# Mutating an antibody Fv against a helix-turn-helix regulator

The starting design is an antibody Fv modelled against a helix-turn-helix transcriptional regulator from Lactobacillales. Every structure and binding outcome here comes from computer prediction rather than measurement.

Target sequence: MNKYRVAELRKKRGWTQEVLAEKANITVRTIQRIENGTDVSLDTLASISNALLVPVSELFERIDEEAKEVEIMDMSKTAYSTEI

Starting design: VH: EVQLQESGPSLVKPSQTLSLTCSVTGDSVSRLLWSWIRKFPGNKLEYMGYILDERSIFYHPSLKSRISITRDTSKNQYYLQLNSVTTEDTATYYCARGLLDYWGQGTSVTVSS VL: DIVLTQSPATLSVTPGDSVSLSCRASQSIVNLLHWYQQKSHESPRLLIKYATQSVSGIPSRFSGSGSGTDFTLSINSVETEDFGMYFCQQTLTYSFTFGGGTKLEIK

Co-folded model of the target and the binder:
Amino acid sequence: MNKYRVAELRKKRGWTQEVLAEKANITVRTIQRIENGTDVSLDTLASISNALLVPVSELFERIDEEAKEVEIMDMSKTAYSTEI
Amino acid sequence: EVQLQESGPSLVKPSQTLSLTCSVTGDSVSRLLWSWIRKFPGNKLEYMGYILDERSIFYHPSLKSRISITRDTSKNQYYLQLNSVTTEDTATYYCARGLLDYWGQGTSVTVSS
Amino acid sequence: DIVLTQSPATLSVTPGDSVSLSCRASQSIVNLLHWYQQKSHESPRLLIKYATQSVSGIPSRFSGSGSGTDFTLSINSVETEDFGMYFCQQTLTYSFTFGGGTKLEIK
């Protein structure tokens, strides 16, 4: 089950995983992991969304919009708490 | 040079539908995402929603039951439809590209009997 | 919803002063914070994207800093054309919340 639609958005732009990784300033392995459904940090999703010029919410597979919002809000709270 | 221009009625009666058009030159509405924003009296900005494509459309939750955003790529235009308006929908309406790097000039809409 | 609190509400300065405008988020928005300027009778103009990134065509006296919850727009040596409203906006969540704005006015 694909949690993220990063591969779809990348392929629409004609980009390889290597090109997306370079534009997002993250490793190719991280792109490979997210495209295989591995959970990643909100910071990583933000970097990918910046490179793709879409909101973070568009990186999630097409599911209920309210469910996407809740997940993003939860990730934001967890990231802040961990950082402190 | 990317340019956006809003057009539509300046006066709408309560309970009617507000329909606005954004005409785009210098870029294609089939690329990136295209947004509608409004500014209320008192300088409060509200993001209304965007269209990325027909399967990726977002509406602000407070407007979800009343709003529709569509596009016509052959005319290079995208549209706002807001149903069942009240006086609280009186605002200046803007269209904008992407993460709001280009804005239209805005169109003032008054909802009044 | 994420609340963005801008302070101060009004900032009165003399041209040539350097100023800082604050935007604080109710929870972390990473770097997904953008700054806009709106002068009287004009549309908003994007100044800074993703908290710190410059925008083509914007004078270098504008810069952004911060991440997480605390963000700052800095204007080095304010010019007379800089007076107007400044808004921050988050794009982490679908609501794309705007702050209430800071008015920069001549002293």

Numbering runs sequentially along each chain. Antibody residues are labelled heavy or light, and the partners they contact belong to the target.

The heavy chain meets the target's Leu53–Pro55 loop and nearby charged residues: heavy Tyr50 hydrogen-bonds to Glu58, and heavy Asp53 pairs with Lys12. The light chain lies across target helices, with CDR-L1 reaching Ala46 and Met73, CDR-L2 touching Asn50, and CDR-L3 meeting Leu42, Pro55, Ser57 and Ile72.

Each round mutates the baseline, the best design so far, and is compared with it.

## Round 1: heavy S56E/light Y50F

In the heavy S56E/light Y50F variant, predicted recognition of the target is poorer. Heavy Ser56 hydrogen-bonds to target Arg5, Glu58 and Arg62. Glutamate forms salt bridges with the arginines but brings negative charge close to Glu58, which may outweigh them. Light Phe50 touches Asn50 as tyrosine does. The baseline stands.

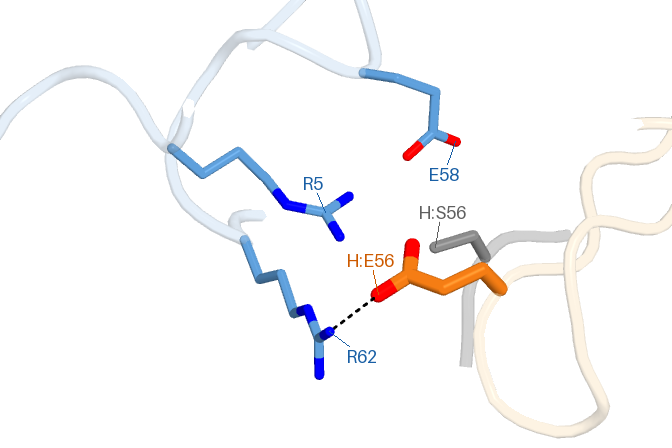
Heavy S56E near target Arg5, Glu58 and Arg62, with the old side chain gray, the new one orange and target residues blue. These views use one predicted model apiece and draw its polar contacts as dashes; the discussion ignores those that don't recur across predictions.

## Round 2: light Q27L/Y94S

The predicted outcome for light Q27L/Y94S is a large gain. Light Leu27 gives up glutamine's hydrogen bonds to target Ser76 and the Met73 backbone, but keeps a nonpolar contact suited to methionine. Light Tyr94 rests against Ser57 and Glu65, whereas the smaller serine hydrogen-bonds to Ser57, both directly and through backbone. Either change could be responsible, and both enter the baseline.

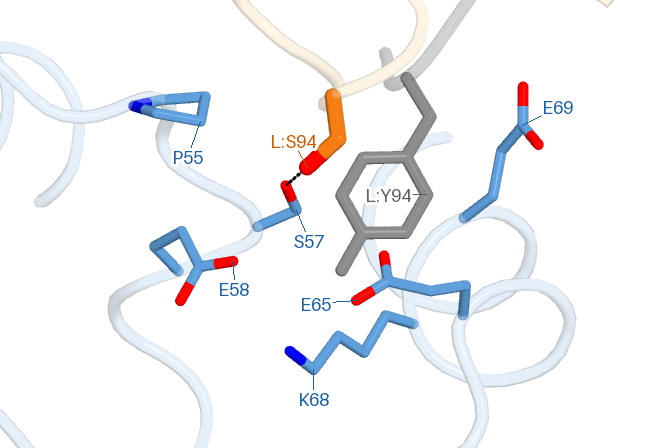
Light Y94S with target Pro55, Ser57, Glu58 and Glu65.

## Round 3: light L32H/F96I

On this prediction, light L32H/F96I would weaken binding. Light His32 retains leucine's contact with target Ala46 and adds a hydrogen bond to Ser49. Light Ile96, however, loses phenylalanine's contact with Pro55. Aromatic rings stack well against proline, so this loss is a plausible cause, though histidine may also contribute. Neither is kept.

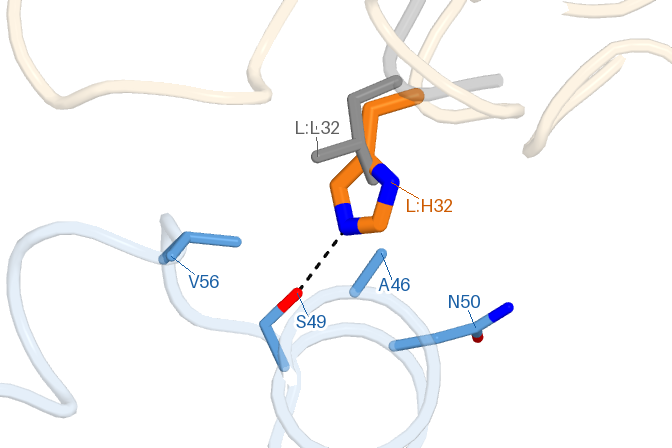
Light L32H beside target Ala46, Ser49 and Asn50.

## Round 4: heavy Y50M/light L27Y

With heavy Y50M/light L27Y, the Fv is expected to bind far more weakly than the baseline. Heavy Met50 still reaches target Pro55 but loses tyrosine's packing and hydrogen bond with Glu58. Light Tyr27 keeps Met73 and extends to Lys77. The missing heavy-chain hydroxyl is a likely cost, although it is not tested alone. The baseline is unchanged.

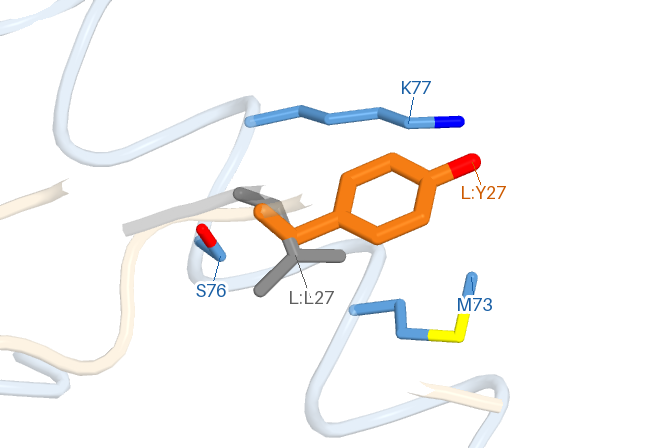
Light L27Y with target Met73, Ser76 and Lys77.

## Round 5: light S28Y/L92N/F96V

In the light S28Y/L92N/F96V variant, modelled recognition is much poorer. Light Tyr28 adds a hydrogen bond to target Asp43 and lies against Ser76, Ala79 and Tyr80. But light Leu92 nestles among Leu42, Val56 and Ile72, with a main-chain hydrogen bond to Val56, and polar asparagine only grazes this hydrophobic patch. Light Val96 also loses Pro55. These losses probably outweigh the added contacts, and the variant is dropped.

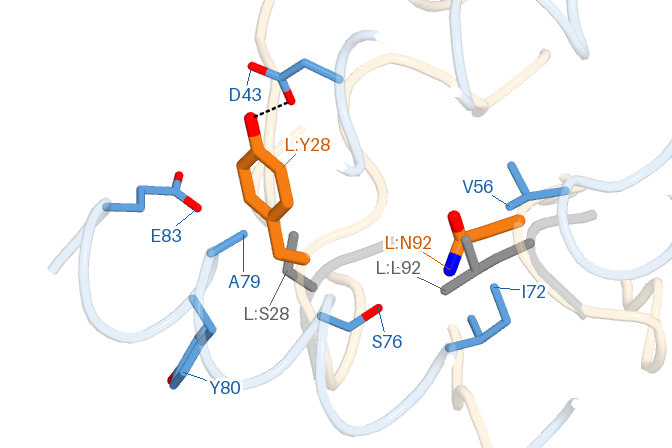
Light L92N/S28Y with target Asp43, Val56, Ile72, Ser76 and Tyr80.

## Round 6: light Y50V

Against the baseline, the computed outcome for light Y50V is a wash. Valine touches target Asn50 as tyrosine does, suggesting that this contact needs no aromatic ring. The baseline keeps tyrosine.

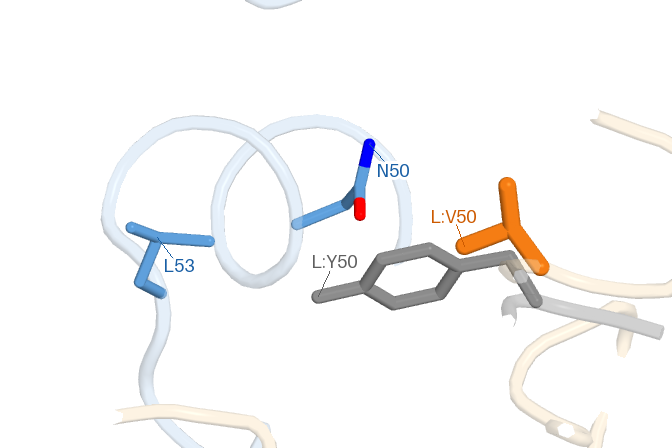
Light Y50V near target Asn50 and Leu53.

## Round 7: heavy F58Y/light L27Q/S94P

Heavy F58Y/light L27Q/S94P is predicted to make binding weaker. Heavy Tyr58 loses phenylalanine's contact with target Glu65, while light Gln27 recovers its original hydrogen bonds. Light Pro94, lacking both a hydroxyl and a backbone NH, touches Ser57 without hydrogen-bonding to it. The main-chain bond from light Leu92 to Val56 also disappears, so CDR-L3 may sit less well. None is retained.

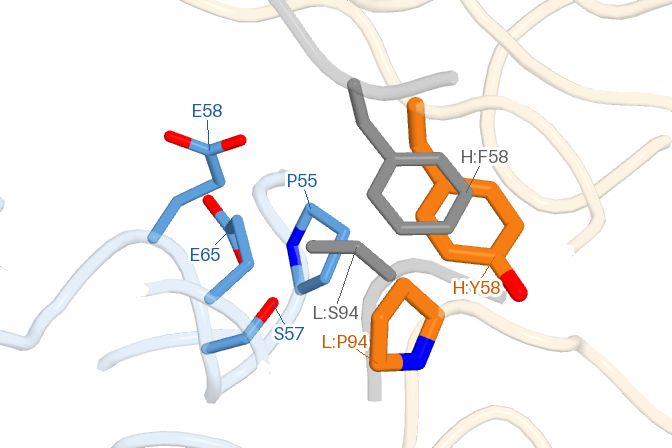
Light S94P/heavy F58Y with target Pro55, Ser57, Glu58 and Glu65.

## Round 8: light Y50V/T91Y/S95N

The light Y50V/T91Y/S95N design is expected to bind more strongly than the baseline. Light Thr91 only brushes target Pro55 and Val56, whereas the longer tyrosine hydrogen-bonds to Asn50. Light Val50 keeps its Asn50 contact, and light Asn95 skims Glu69 where serine has no stable partner. Since Y50V alone is neutral, Tyr91 is a plausible contributor, perhaps helped by its companions. All three join the baseline.

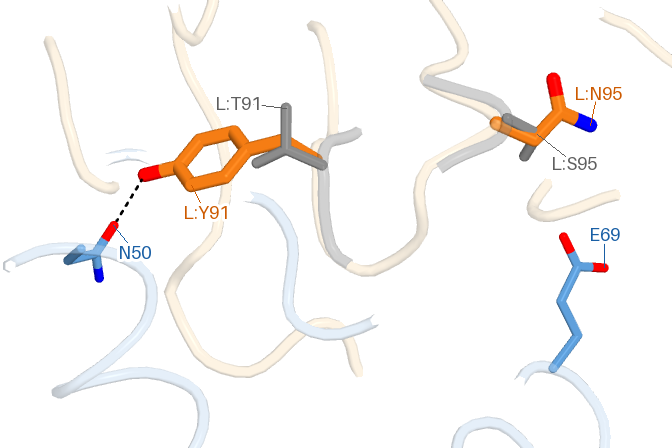
Light T91Y/S95N with target Asn50 and Glu69.

## Round 9: light L32V/Y91D/S94K

In the light L32V/Y91D/S94K variant, predicted recognition is far poorer. Light Val32 scarcely reaches target Ala46. Light Asp91 loses the hydrogen bond to Asn50, and light Asn31 loses its own bond to that residue. Light Lys94 trades the backbone hydrogen bond with Ser57 for salt bridges to Glu58 and Glu65, which apparently cannot offset the losses. The baseline stands.

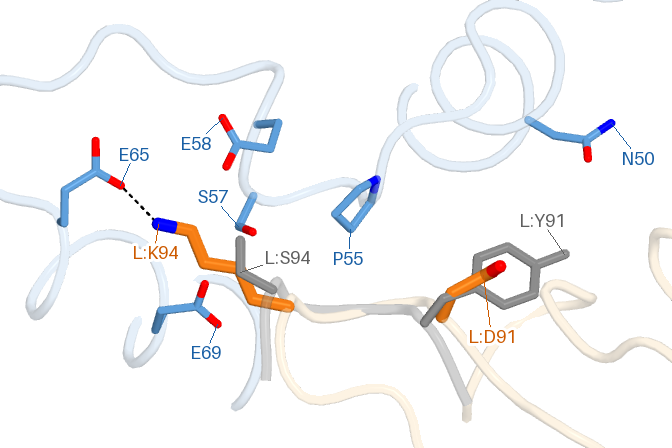
Light S94K/Y91D with target Asn50, Ser57, Glu58 and Glu65.

## Round 10: heavy Y50Q/S56T/light L32I

The modelled outcome for heavy Y50Q/S56T/light L32I is a large loss. Heavy Gln50 makes only glancing contact with target Pro55 and Glu58, and heavy Thr56 loses serine's hydrogen bond to Arg62. Light Ile32 still meets Ala46. As in round 4, removing heavy Tyr50 accompanies a steep decline, suggesting that its ring and hydroxyl suit this spot. The mutations are discarded.

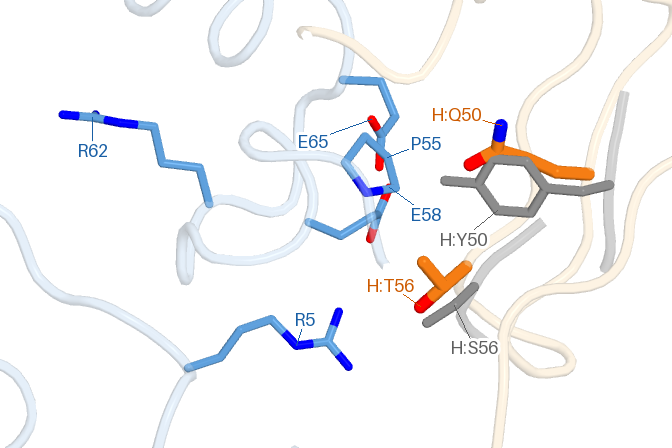
Heavy S56T/Y50Q with target Arg5, Pro55, Glu58 and Arg62.

## Round 11: heavy L32D

On this prediction, heavy L32D would strengthen binding. Leucine lies against target Leu53, but aspartate has no persistent partner. Elsewhere, heavy Phe58 regains contact with Glu65, while heavy Arg55 and Ser56 lose hydrogen bonds to Arg62. The contacts do not clearly explain the gain, though attraction to nearby target Arg13 is possible. Heavy Asp32 is carried forward.

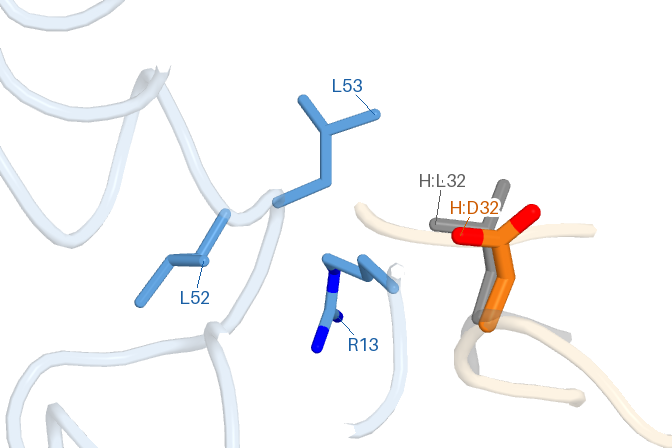
Heavy L32D near target Arg13, Leu52 and Leu53.

## Round 12: heavy D53L

With heavy D53L, the Fv is predicted to bind about as strongly as the baseline. The salt bridge to target Lys12 gives way to nonpolar contact with the same lysine, and heavy Asp32 now pairs with Arg13. The Lys12 salt bridge thus appears replaceable. The baseline retains aspartate.

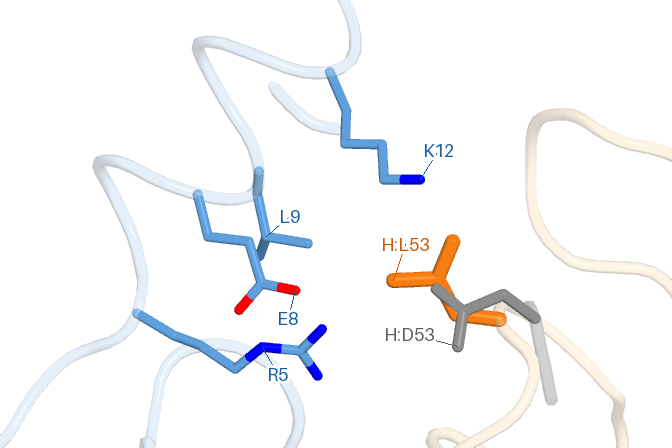
Heavy D53L with target Arg5, Glu8, Leu9 and Lys12.

## Round 13: heavy L52W/L99F/light S94L

In the heavy L52W/L99F/light S94L variant, computed recognition is much poorer. Heavy Trp52 presses against target Leu9, Val54 and Glu58, which leucine only brushes, and heavy Phe99 adds Pro55 to its Leu53 and Val54 contacts. Light Leu94 gains packing and a backbone hydrogen bond to Glu69 but loses the one to Ser57. Light Leu92 again loses its main-chain bond to Val56, so the added bulk may displace CDR-L3. Nothing is kept.

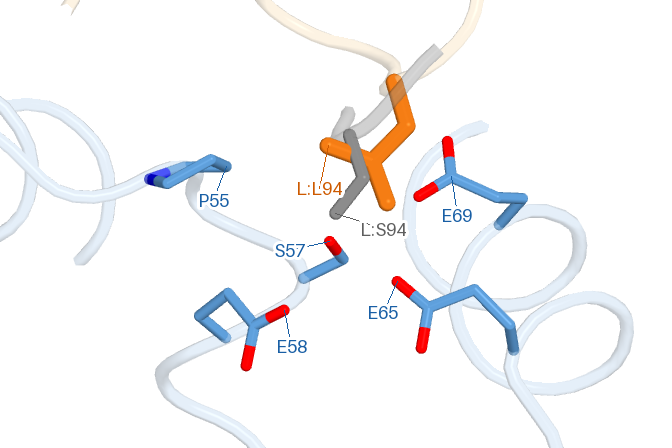
Light S94L with target Pro55, Ser57, Glu65 and Glu69.

## Round 14: heavy R55E/F58Y/light L32A

The predicted outcome for heavy R55E/F58Y/light L32A is a loss. Reversing the charge at heavy position 55 switches its salt bridge from target Glu8 to Arg62. Heavy Tyr58 nearly loses Glu65, and light Ala32 appears too short to reach Ala46. Reduced packing may explain the result, though the charge swap cannot be judged separately. The baseline is unchanged.

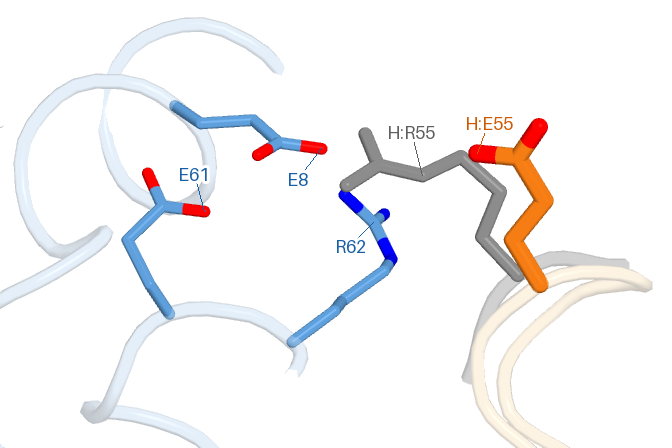
Heavy R55E with target Glu8, Glu61 and Arg62.

## Round 15: light L27S/Y91N

Light L27S/Y91N is predicted to make binding far weaker. Light Ser27 retains little of leucine's contact with target Met73. Light Asn91 loses tyrosine's hydrogen bond to Asn50, and light Asn31 and Val50 also let go of that residue. As in round 9, a short side chain at light position 91 seems unable to support these contacts. Neither mutation is adopted.

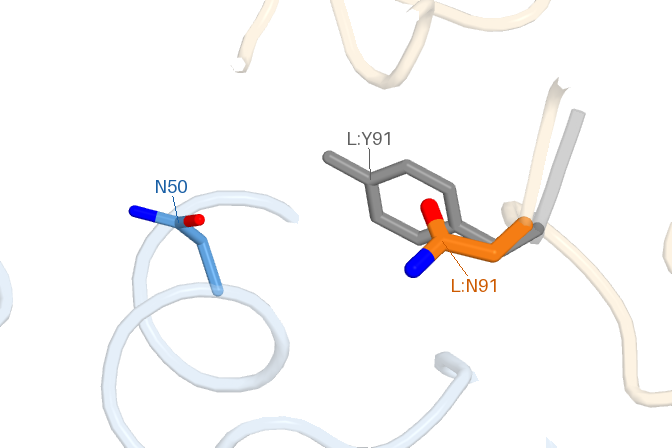
Light Y91N with target Asn50.

## What the target wants from a binder

The best design is that of round 11, combining heavy L32D with light Q27L/Y50V/T91Y/Y94S/S95N. It is predicted to bind far better than the starting design, and its interface is modelled with confidence.

Final design: VH: EVQLQESGPSLVKPSQTLSLTCSVTGDSVSRDLWSWIRKFPGNKLEYMGYILDERSIFYHPSLKSRISITRDTSKNQYYLQLNSVTTEDTATYYCARGLLDYWGQGTSVTVSS VL: DIVLTQSPATLSVTPGDSVSLSCRASLSIVNLLHWYQQKSHESPRLLIKVATQSVSGIPSRFSGSGSGTDFTLSINSVETEDFGMYFCQQYLTSNFTFGGGTKLEIK

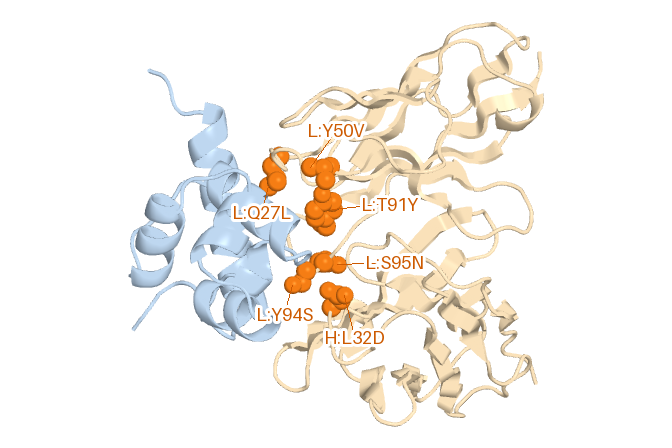
The final complex, with the target pale blue, the binder pale orange and side chains that differ from the start as orange spheres.

The predictions favor an interface centred on the target's Pro55–Glu58 stretch and the neighbouring helices. In CDR-L3, they favor hydrophobic Leu92 against target Leu42, Val56 and Ile72, small Ser94 hydrogen-bonding to Ser57, aromatic Phe96 on Pro55, and Tyr91 reaching Asn50. Heavy Tyr50 supplies a ring for target Pro55 and a hydroxyl for Glu58. Light Leu27 and Leu32 provide nonpolar cover for target Met73 and Ala46. Most of these preferences are inferred from combined mutations.

Single mutations show that the predictions prefer aspartate to leucine at heavy position 32, and tolerate valine at light position 50 and leucine at heavy position 53.

The predictions disfavor variants that remove the aromatic ring from heavy 50, light 91 or light 96, shorten light Leu32, make light 92 polar, or put bulk or proline at light 94. Acidic residues close to target Glu58 also warrant caution. Added salt bridges or packing are not expected to help when they cost the central hydrogen bonds and hydrophobic contacts.